Researcher: The target is a DUF424 family protein from the DPANN group, and the binder is a nanobody.

Target sequence: MIVKVHSTPNGKLFAICDSDILGRVFEEKGRQLDLSSRFYQGEEMPEHELGKLLKDCYVINAVGKKSVAFLVRLKLIDDKNVMTIDNIPYAQCAISPL

Starting nanobody: QVQLQESGGGLVQPGGSLRLSCAASGRTSSNYWMGWFRQAPGKGREFVASIDWFGILRDYTDSVKGRFTISRDNAKNTMYLQMNNLKPEDTATYYCARTDNILISRPEEDYEHWGQGTQVTVSS

This is the structural model for those sequences.
């Protein structure tokens, strides 16, 4: 999984993407998912290392089958909050959603 | 309290372009979705476009797809709507809105915070 960590005053934001879809743009029914952004241009990271870093997360944005499945398995994302664009799953998680 | 202020509206000819801005103040680092809605005289307020906090998920109503582009600059706490190839049917008061919902949403009732609106008029 490709992981980029963004530091903010409120905490760390994790941009997580499957490596095989990085740099692509997907569109469906007026919705656009743009993975060509520098926001996702991070480094390959194994799941066990990522799992340790996620203990200190503020917001997570995950795109792709592997990345979303990992977060669901960790119970950081409820599977009913997973959406798709052009069969690409995506999900977001926040510690303080309000 | 979140406060939203639109700007950039005006009068343009058909085929013209405008760029709307929505400046946000208050707590902004946890904004999940912002959007644009519009209301023509005598009509309900309709969804135009929305963008997530990361600027990577964008949703457009069918009538503006390919002509309008939503974007945001979180360093300036500002959202934009670039409107190209404007048509008379785009004439409306445009409102920016924000929801803290983590899911994509089009219904206006899902948005908790609203600006006061800016007028866009497309006429010969």

Where do they meet?

Modeller: At a site built mostly of strands. Nanobody Ile56, Arg58 and Tyr60 pair backbone to backbone with target Asp34, Gln32 and Gly30, while Phe54 in CDR2 sits among target Leu13, Phe39 and Val59. Numbering is sequential along each chain and follows no antibody scheme. All structures and effects on binding here are computed predictions, not measurements.

Researcher: What does R106Y in CDR3 do?

Modeller: It makes binding less likely, by the model. Nanobody Arg106 lies near target Arg31, so removing a like charge might seem helpful, but the variant has no reliable pose. The contacts don't explain why.

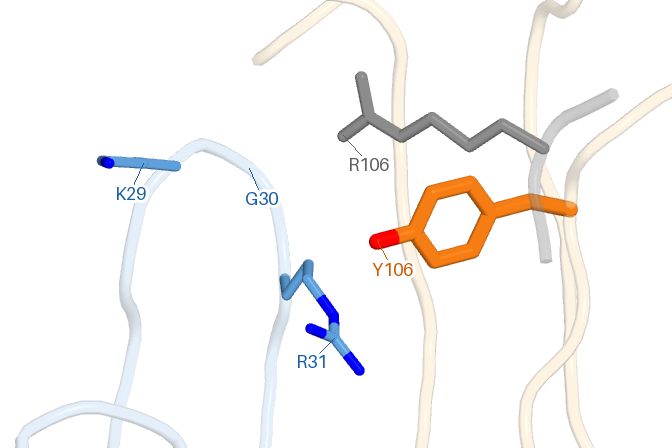
R106Y near target Lys29, Gly30 and Arg31, with the old side chain gray, the new one orange and target residues blue. These views use one predicted model apiece and draw its polar contacts as dashes; the discussion ignores those that don't recur across predictions.

Researcher: And R58D/D59H in CDR2?

Modeller: This pair is predicted to be less likely to bind. Nanobody Arg58 starts with a salt bridge to target Asp34, and Asp59 rests against target Arg31; the variant cannot be placed with confidence. The new aspartate may repel Asp34, though either mutation could be responsible.

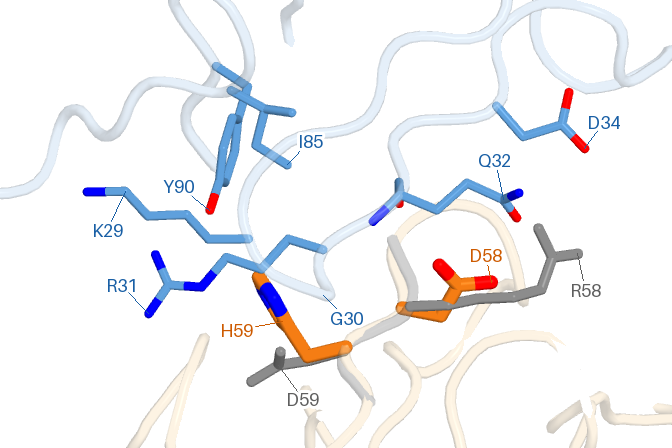
R58D/D59H laid onto the earlier pose, with target Arg31, Gln32 and Asp34.

Researcher: What about S30I in CDR1?

Modeller: The model rates it more likely to bind, so it becomes the current lead. Serine only grazes target Tyr58 and Leu98, whereas isoleucine packs against Tyr58. Covering that ring with a hydrophobic side chain plausibly outweighs the lost hydrogen bond from nanobody Asp52 to target Gln92.

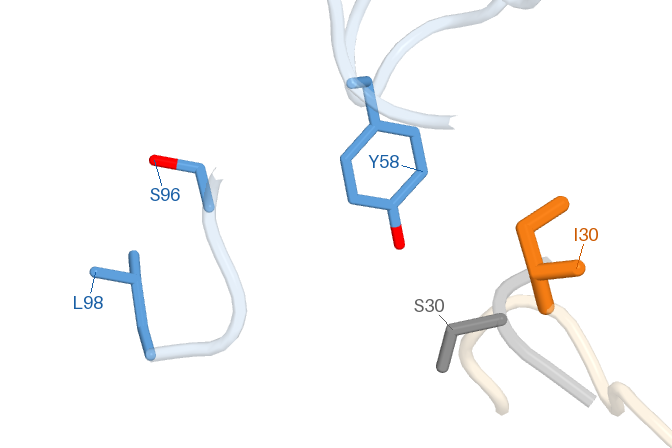
S30I with target Tyr58, Ser96 and Leu98.

Researcher: How does W33Y fare on that background?

Modeller: Binding becomes more likely in the prediction, and the mutation is kept. Tryptophan brushes target Met83; tyrosine also reaches Tyr90 and Gln92, though only lightly. A smaller ring with a hydroxyl may suit this partly polar spot, but such faint contacts leave the reason uncertain.

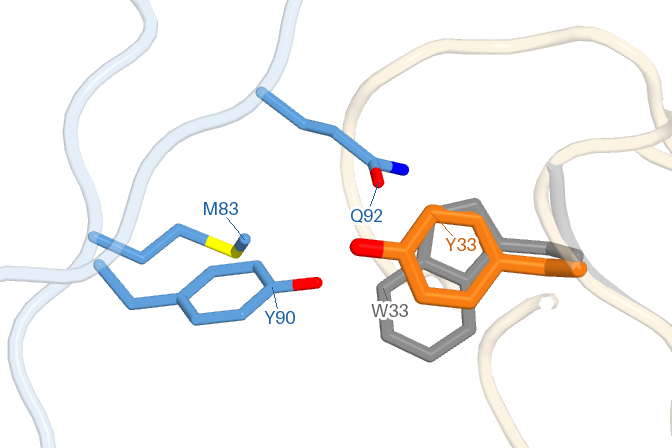
W33Y with target Met83, Tyr90 and Gln92.

Researcher: What happens with I56T/R58T?

Modeller: By the model, it is far less likely to bind than the current lead. Nanobody Ile56 lies against target Phe39 and Tyr40, Arg58 forms a salt bridge with target Asp34, and both pair with the target backbone. Neither threonine holds a lasting contact, and the pose shifts. Backbone pairing seems to need side-chain support, although the mutations can't be judged separately.

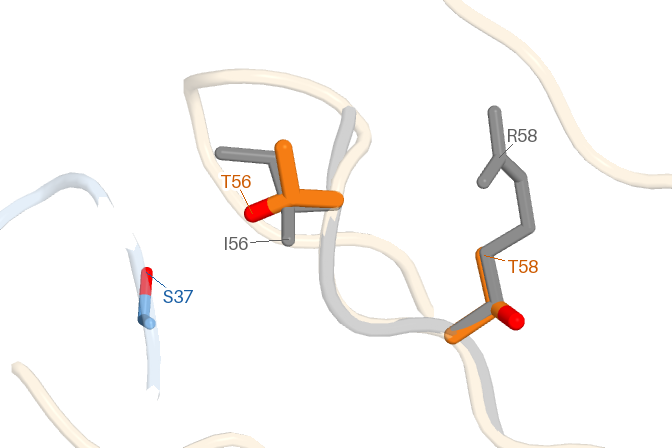
I56T/R58T with target Ser37, the old binder laid onto the new pose.

Researcher: And L57G, between those positions?

Modeller: The predicted likelihood of binding drops sharply. Leucine nestles against target Met83, Ile85 and Tyr90, and with glycine no dependable pose emerges. Removing the side chain probably uncovers that hydrophobic patch and loosens the paired strand.

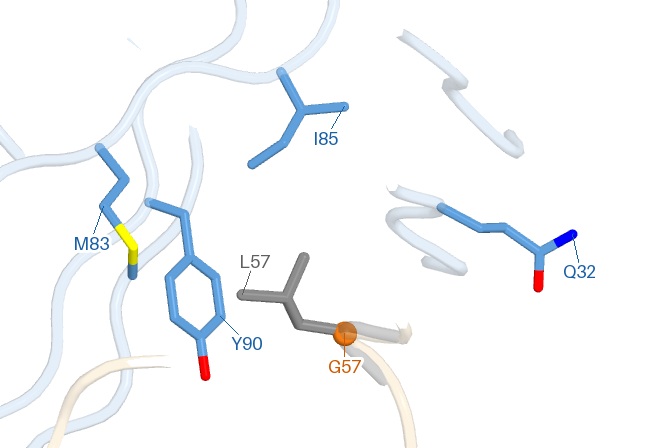
L57G laid onto the earlier pose, with target Gln32, Met83, Ile85 and Tyr90.

Researcher: What does Y32F do?

Modeller: It comes out more likely to bind, by the model, and joins the current lead. Tyrosine contacts target Gln92 and hydrogen-bonds to the backbone of Ala94. Phenylalanine gives up that bond but lies along Gln92, Cys93 and Ala94, suggesting that close ring packing matters more here than the hydroxyl.

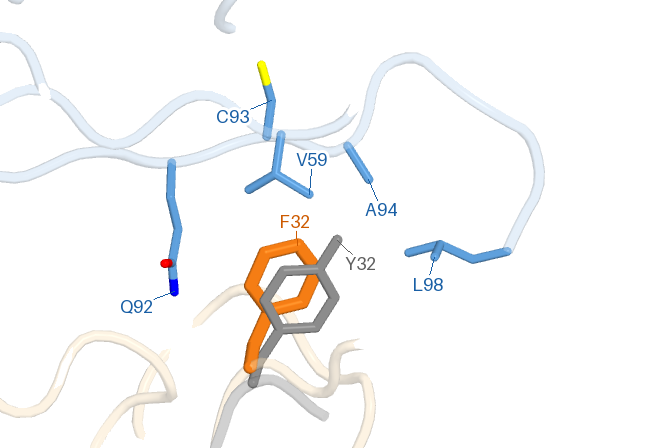
Y32F with target Val59, Gln92, Cys93, Ala94 and Leu98.

Researcher: How about R58E alone?

Modeller: The model finds binding far less likely. In the current lead, nanobody Arg58 pairs with the backbone of target Gln32; the glutamate variant has no trustworthy pose. Repulsion from nearby target Asp34 could contribute, although the earlier salt bridge is already absent in this lead.

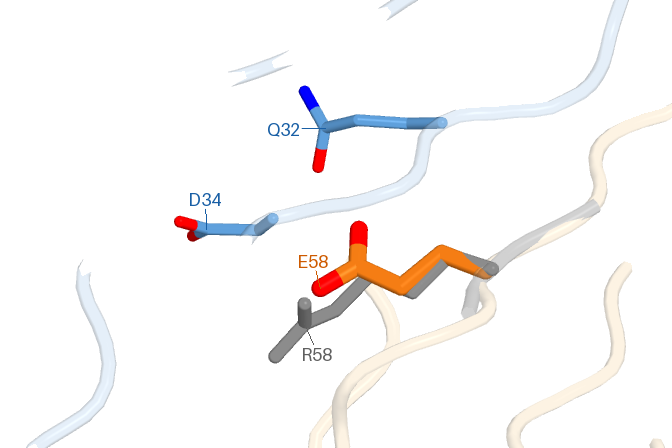
R58E laid onto the earlier pose, with target Gln32 and Asp34.

Researcher: And G55E?

Modeller: That lowers the predicted chance of binding. Nanobody Gly55 has no persistent target contact, and glutamate merely skims target Asp34. The added acid may be unwelcome there, or the CDR2 turn may need glycine's flexibility.

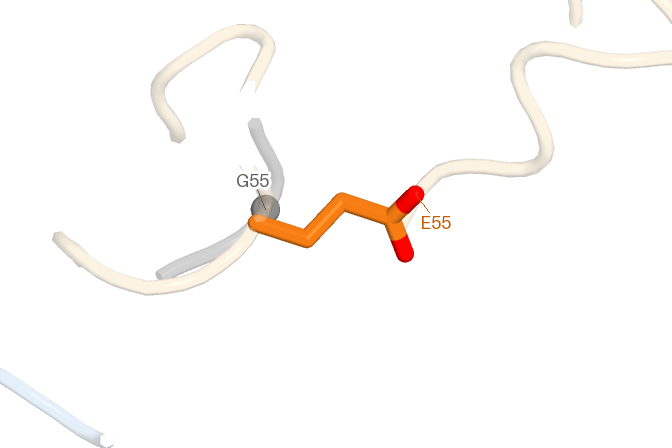
G55E, with no target residue close enough to be drawn.

Researcher: What comes of D52W?

Modeller: A variant far less likely to bind, according to the model. Nanobody Asp52 hydrogen-bonds to target Tyr90 in the current lead, and with tryptophan the placement becomes uncertain. A bulky ring probably cannot fit where the small polar group sits.

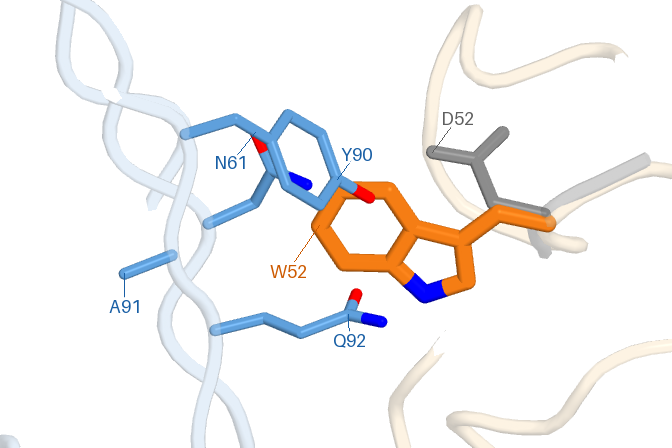
D52W laid onto the earlier pose, with target Asn61, Tyr90, Ala91 and Gln92.

Researcher: What about F54V/I102F?

Modeller: Together they make binding less likely in the model. Nanobody Phe54 touches target Leu13, Phe39, Val59 and Asn61, while valine reaches only Phe39. In CDR3, replacing Ile102 keeps target Cys93 but trades Asn81 and Gln92 for Ala94. Nanobody Tyr33 also loses the hydrogen bond it now makes to target Gln92. An underfilled pocket is a plausible cause, but neither mutation is tested alone.

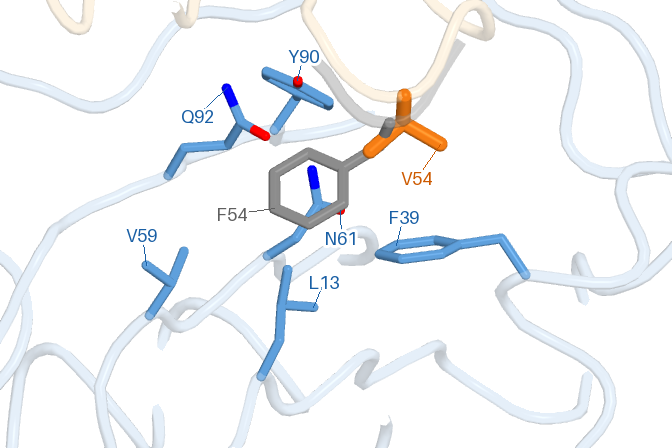
F54V with target Leu13, Phe39, Val59 and Asn61.

Researcher: How does R58Q compare with the current lead?

Modeller: It is computed to be much less likely to bind. Arginine's backbone pairing with target Gln32 gives way to an unresolved pose. Glutamine is neutral, so repulsion alone cannot explain this position. Arginine's positive charge or reach may matter in a way the backbone contact doesn't reveal.

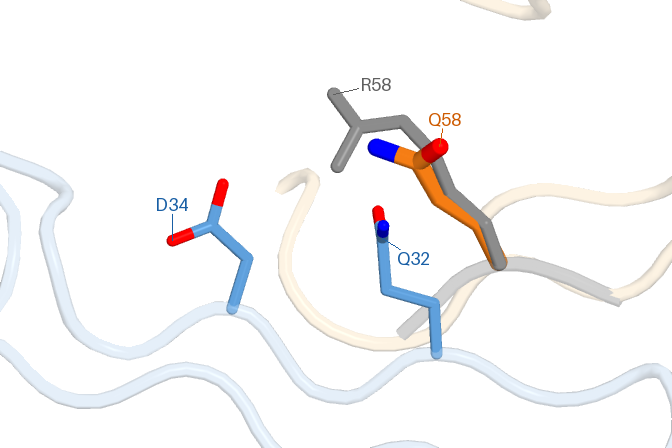
R58Q laid onto the earlier pose, with target Gln32 and Asp34.

Researcher: And W53F/I104M?

Modeller: The modelled chance of binding rises, and both mutations are carried forward. Nanobody Phe53 keeps tryptophan's contact with target Leu13, while Met104 retains target Met83 and adds Arg31. Elsewhere, nanobody Leu57 gains target Leu33 and Ile102 gains a backbone hydrogen bond to target Gln92, though Asp59 loses its salt bridge to target Arg31. Flexible methionine may fit along Arg31's hydrocarbon stem, but the gain belongs to the pair.

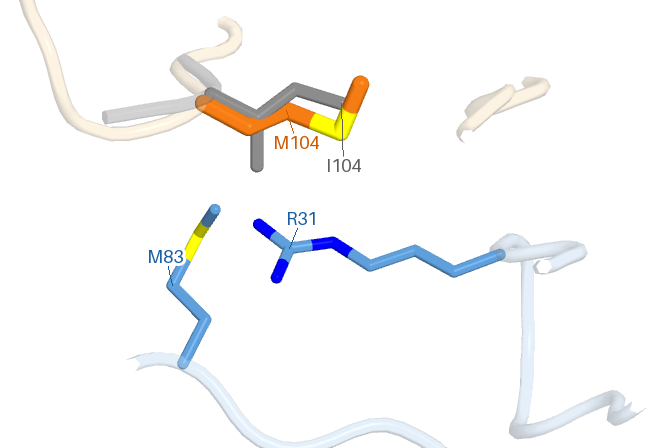
I104M with target Arg31 and Met83.

Researcher: What does Y33A do?

Modeller: Binding is far less likely, by the model. Nanobody Tyr33 hydrogen-bonds to target Gln92, whereas alanine makes no stable contact. The pose shifts, and despite some new CDR2 contacts, nanobody Ile30 leaves target Val59 and Phe32 leaves target Gln92 and Cys93. The tyrosine appears to hold CDR1 in position.

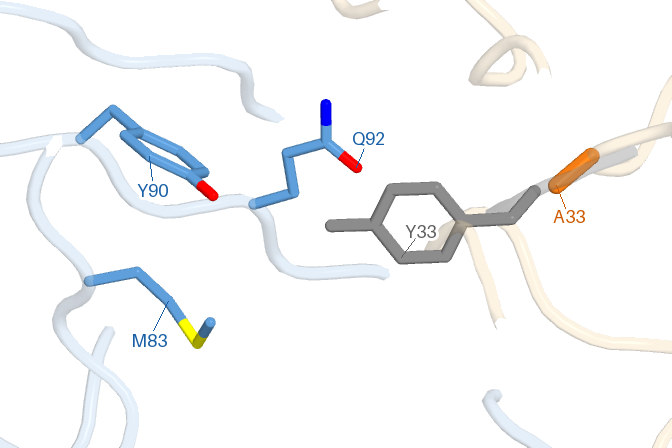
Y33A with target Met83, Tyr90 and Gln92.

Researcher: What about F32L/R58N?

Modeller: The prediction makes it much less likely to bind. The nanobody adopts a different pose: where Phe32 lies along target Gln92, Cys93 and Ala94, leucine instead meets target Phe39. Asparagine loses Arg58's pairing with target Gln32. Given the other Arg58 variants, that mutation might suffice, so leucine's own effect is unknown.

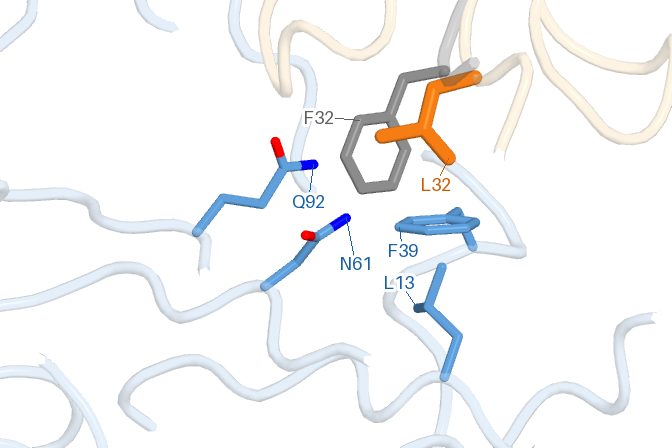
F32L with target Leu13, Phe39, Asn61 and Gln92, the old binder laid onto the new pose.

Researcher: And I56P?

Modeller: Proline leaves the nanobody less likely to bind, by the model. Isoleucine contacts target Leu33, Tyr40 and Tyr90 and pairs with the backbone of Asp34. Proline touches Asp34 and Tyr40 but loses the pairing, presumably because it has no amide hydrogen. Nanobody Phe53 also loses target Leu13, and Phe54 loses target Ala15 and Tyr40.

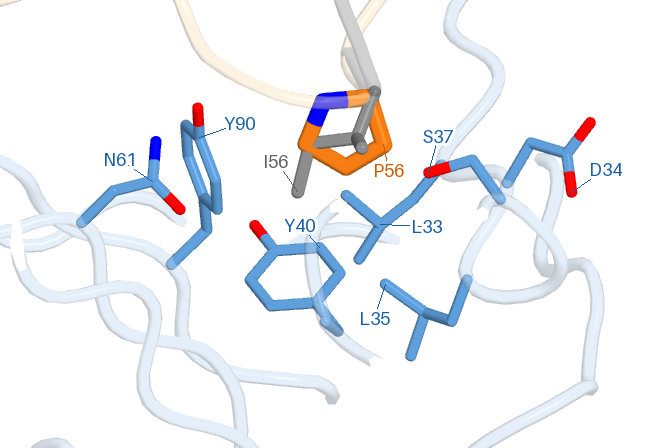
I56P with target Leu33, Asp34, Tyr40 and Tyr90.

Researcher: Which design comes out best overall?

Modeller: The one carrying S30I/Y32F/W33Y/W53F/I104M. The model rates it far more likely to bind than the start and is confident in its interface.

Final nanobody: QVQLQESGGGLVQPGGSLRLSCAASGRTSINFYMGWFRQAPGKGREFVASIDFFGILRDYTDSVKGRFTISRDNAKNTMYLQMNNLKPEDTATYYCARTDNILMSRPEEDYEHWGQGTQVTVSS

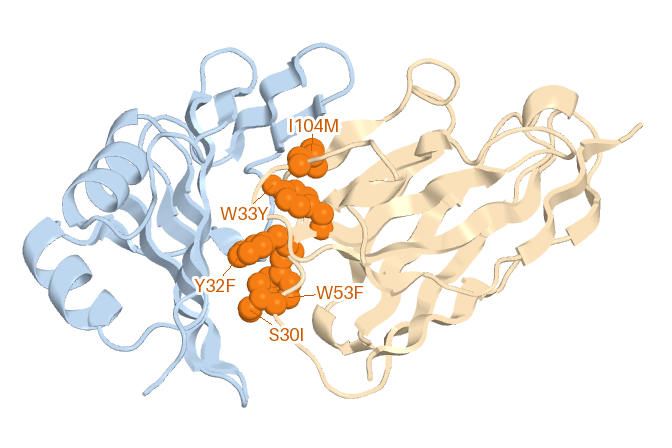
The final complex, target pale blue and nanobody pale orange, with side chains that differ from the start as orange spheres.

Researcher: So what does this target want from a binder?

Modeller: The predictions favor a CDR2 strand paired with the target backbone from Gly30 to Asp34, supported by the nanobody's hydrophobic Ile56 and Leu57 and by Arg58. Beside it, they favor small, polar Asp52, glycine at 55 and probably an aromatic Phe54 filling the pocket around target Leu13 and Phe39.

In CDR1, they favor hydrophobic Ile30 against target Tyr58, Phe32 along target Gln92 to Ala94, and Tyr33 hydrogen-bonding to target Gln92. Nanobody Phe53 and Met104 are supported as a pair.

They argue against shrinking the hydrophobic anchors, putting proline in the paired strand, adding bulk at nanobody position 52 or an acid at 55, and replacing Arg58 with acidic or neutral polar residues. Even nanobody Arg106, despite the like charge nearby, is preferred to tyrosine.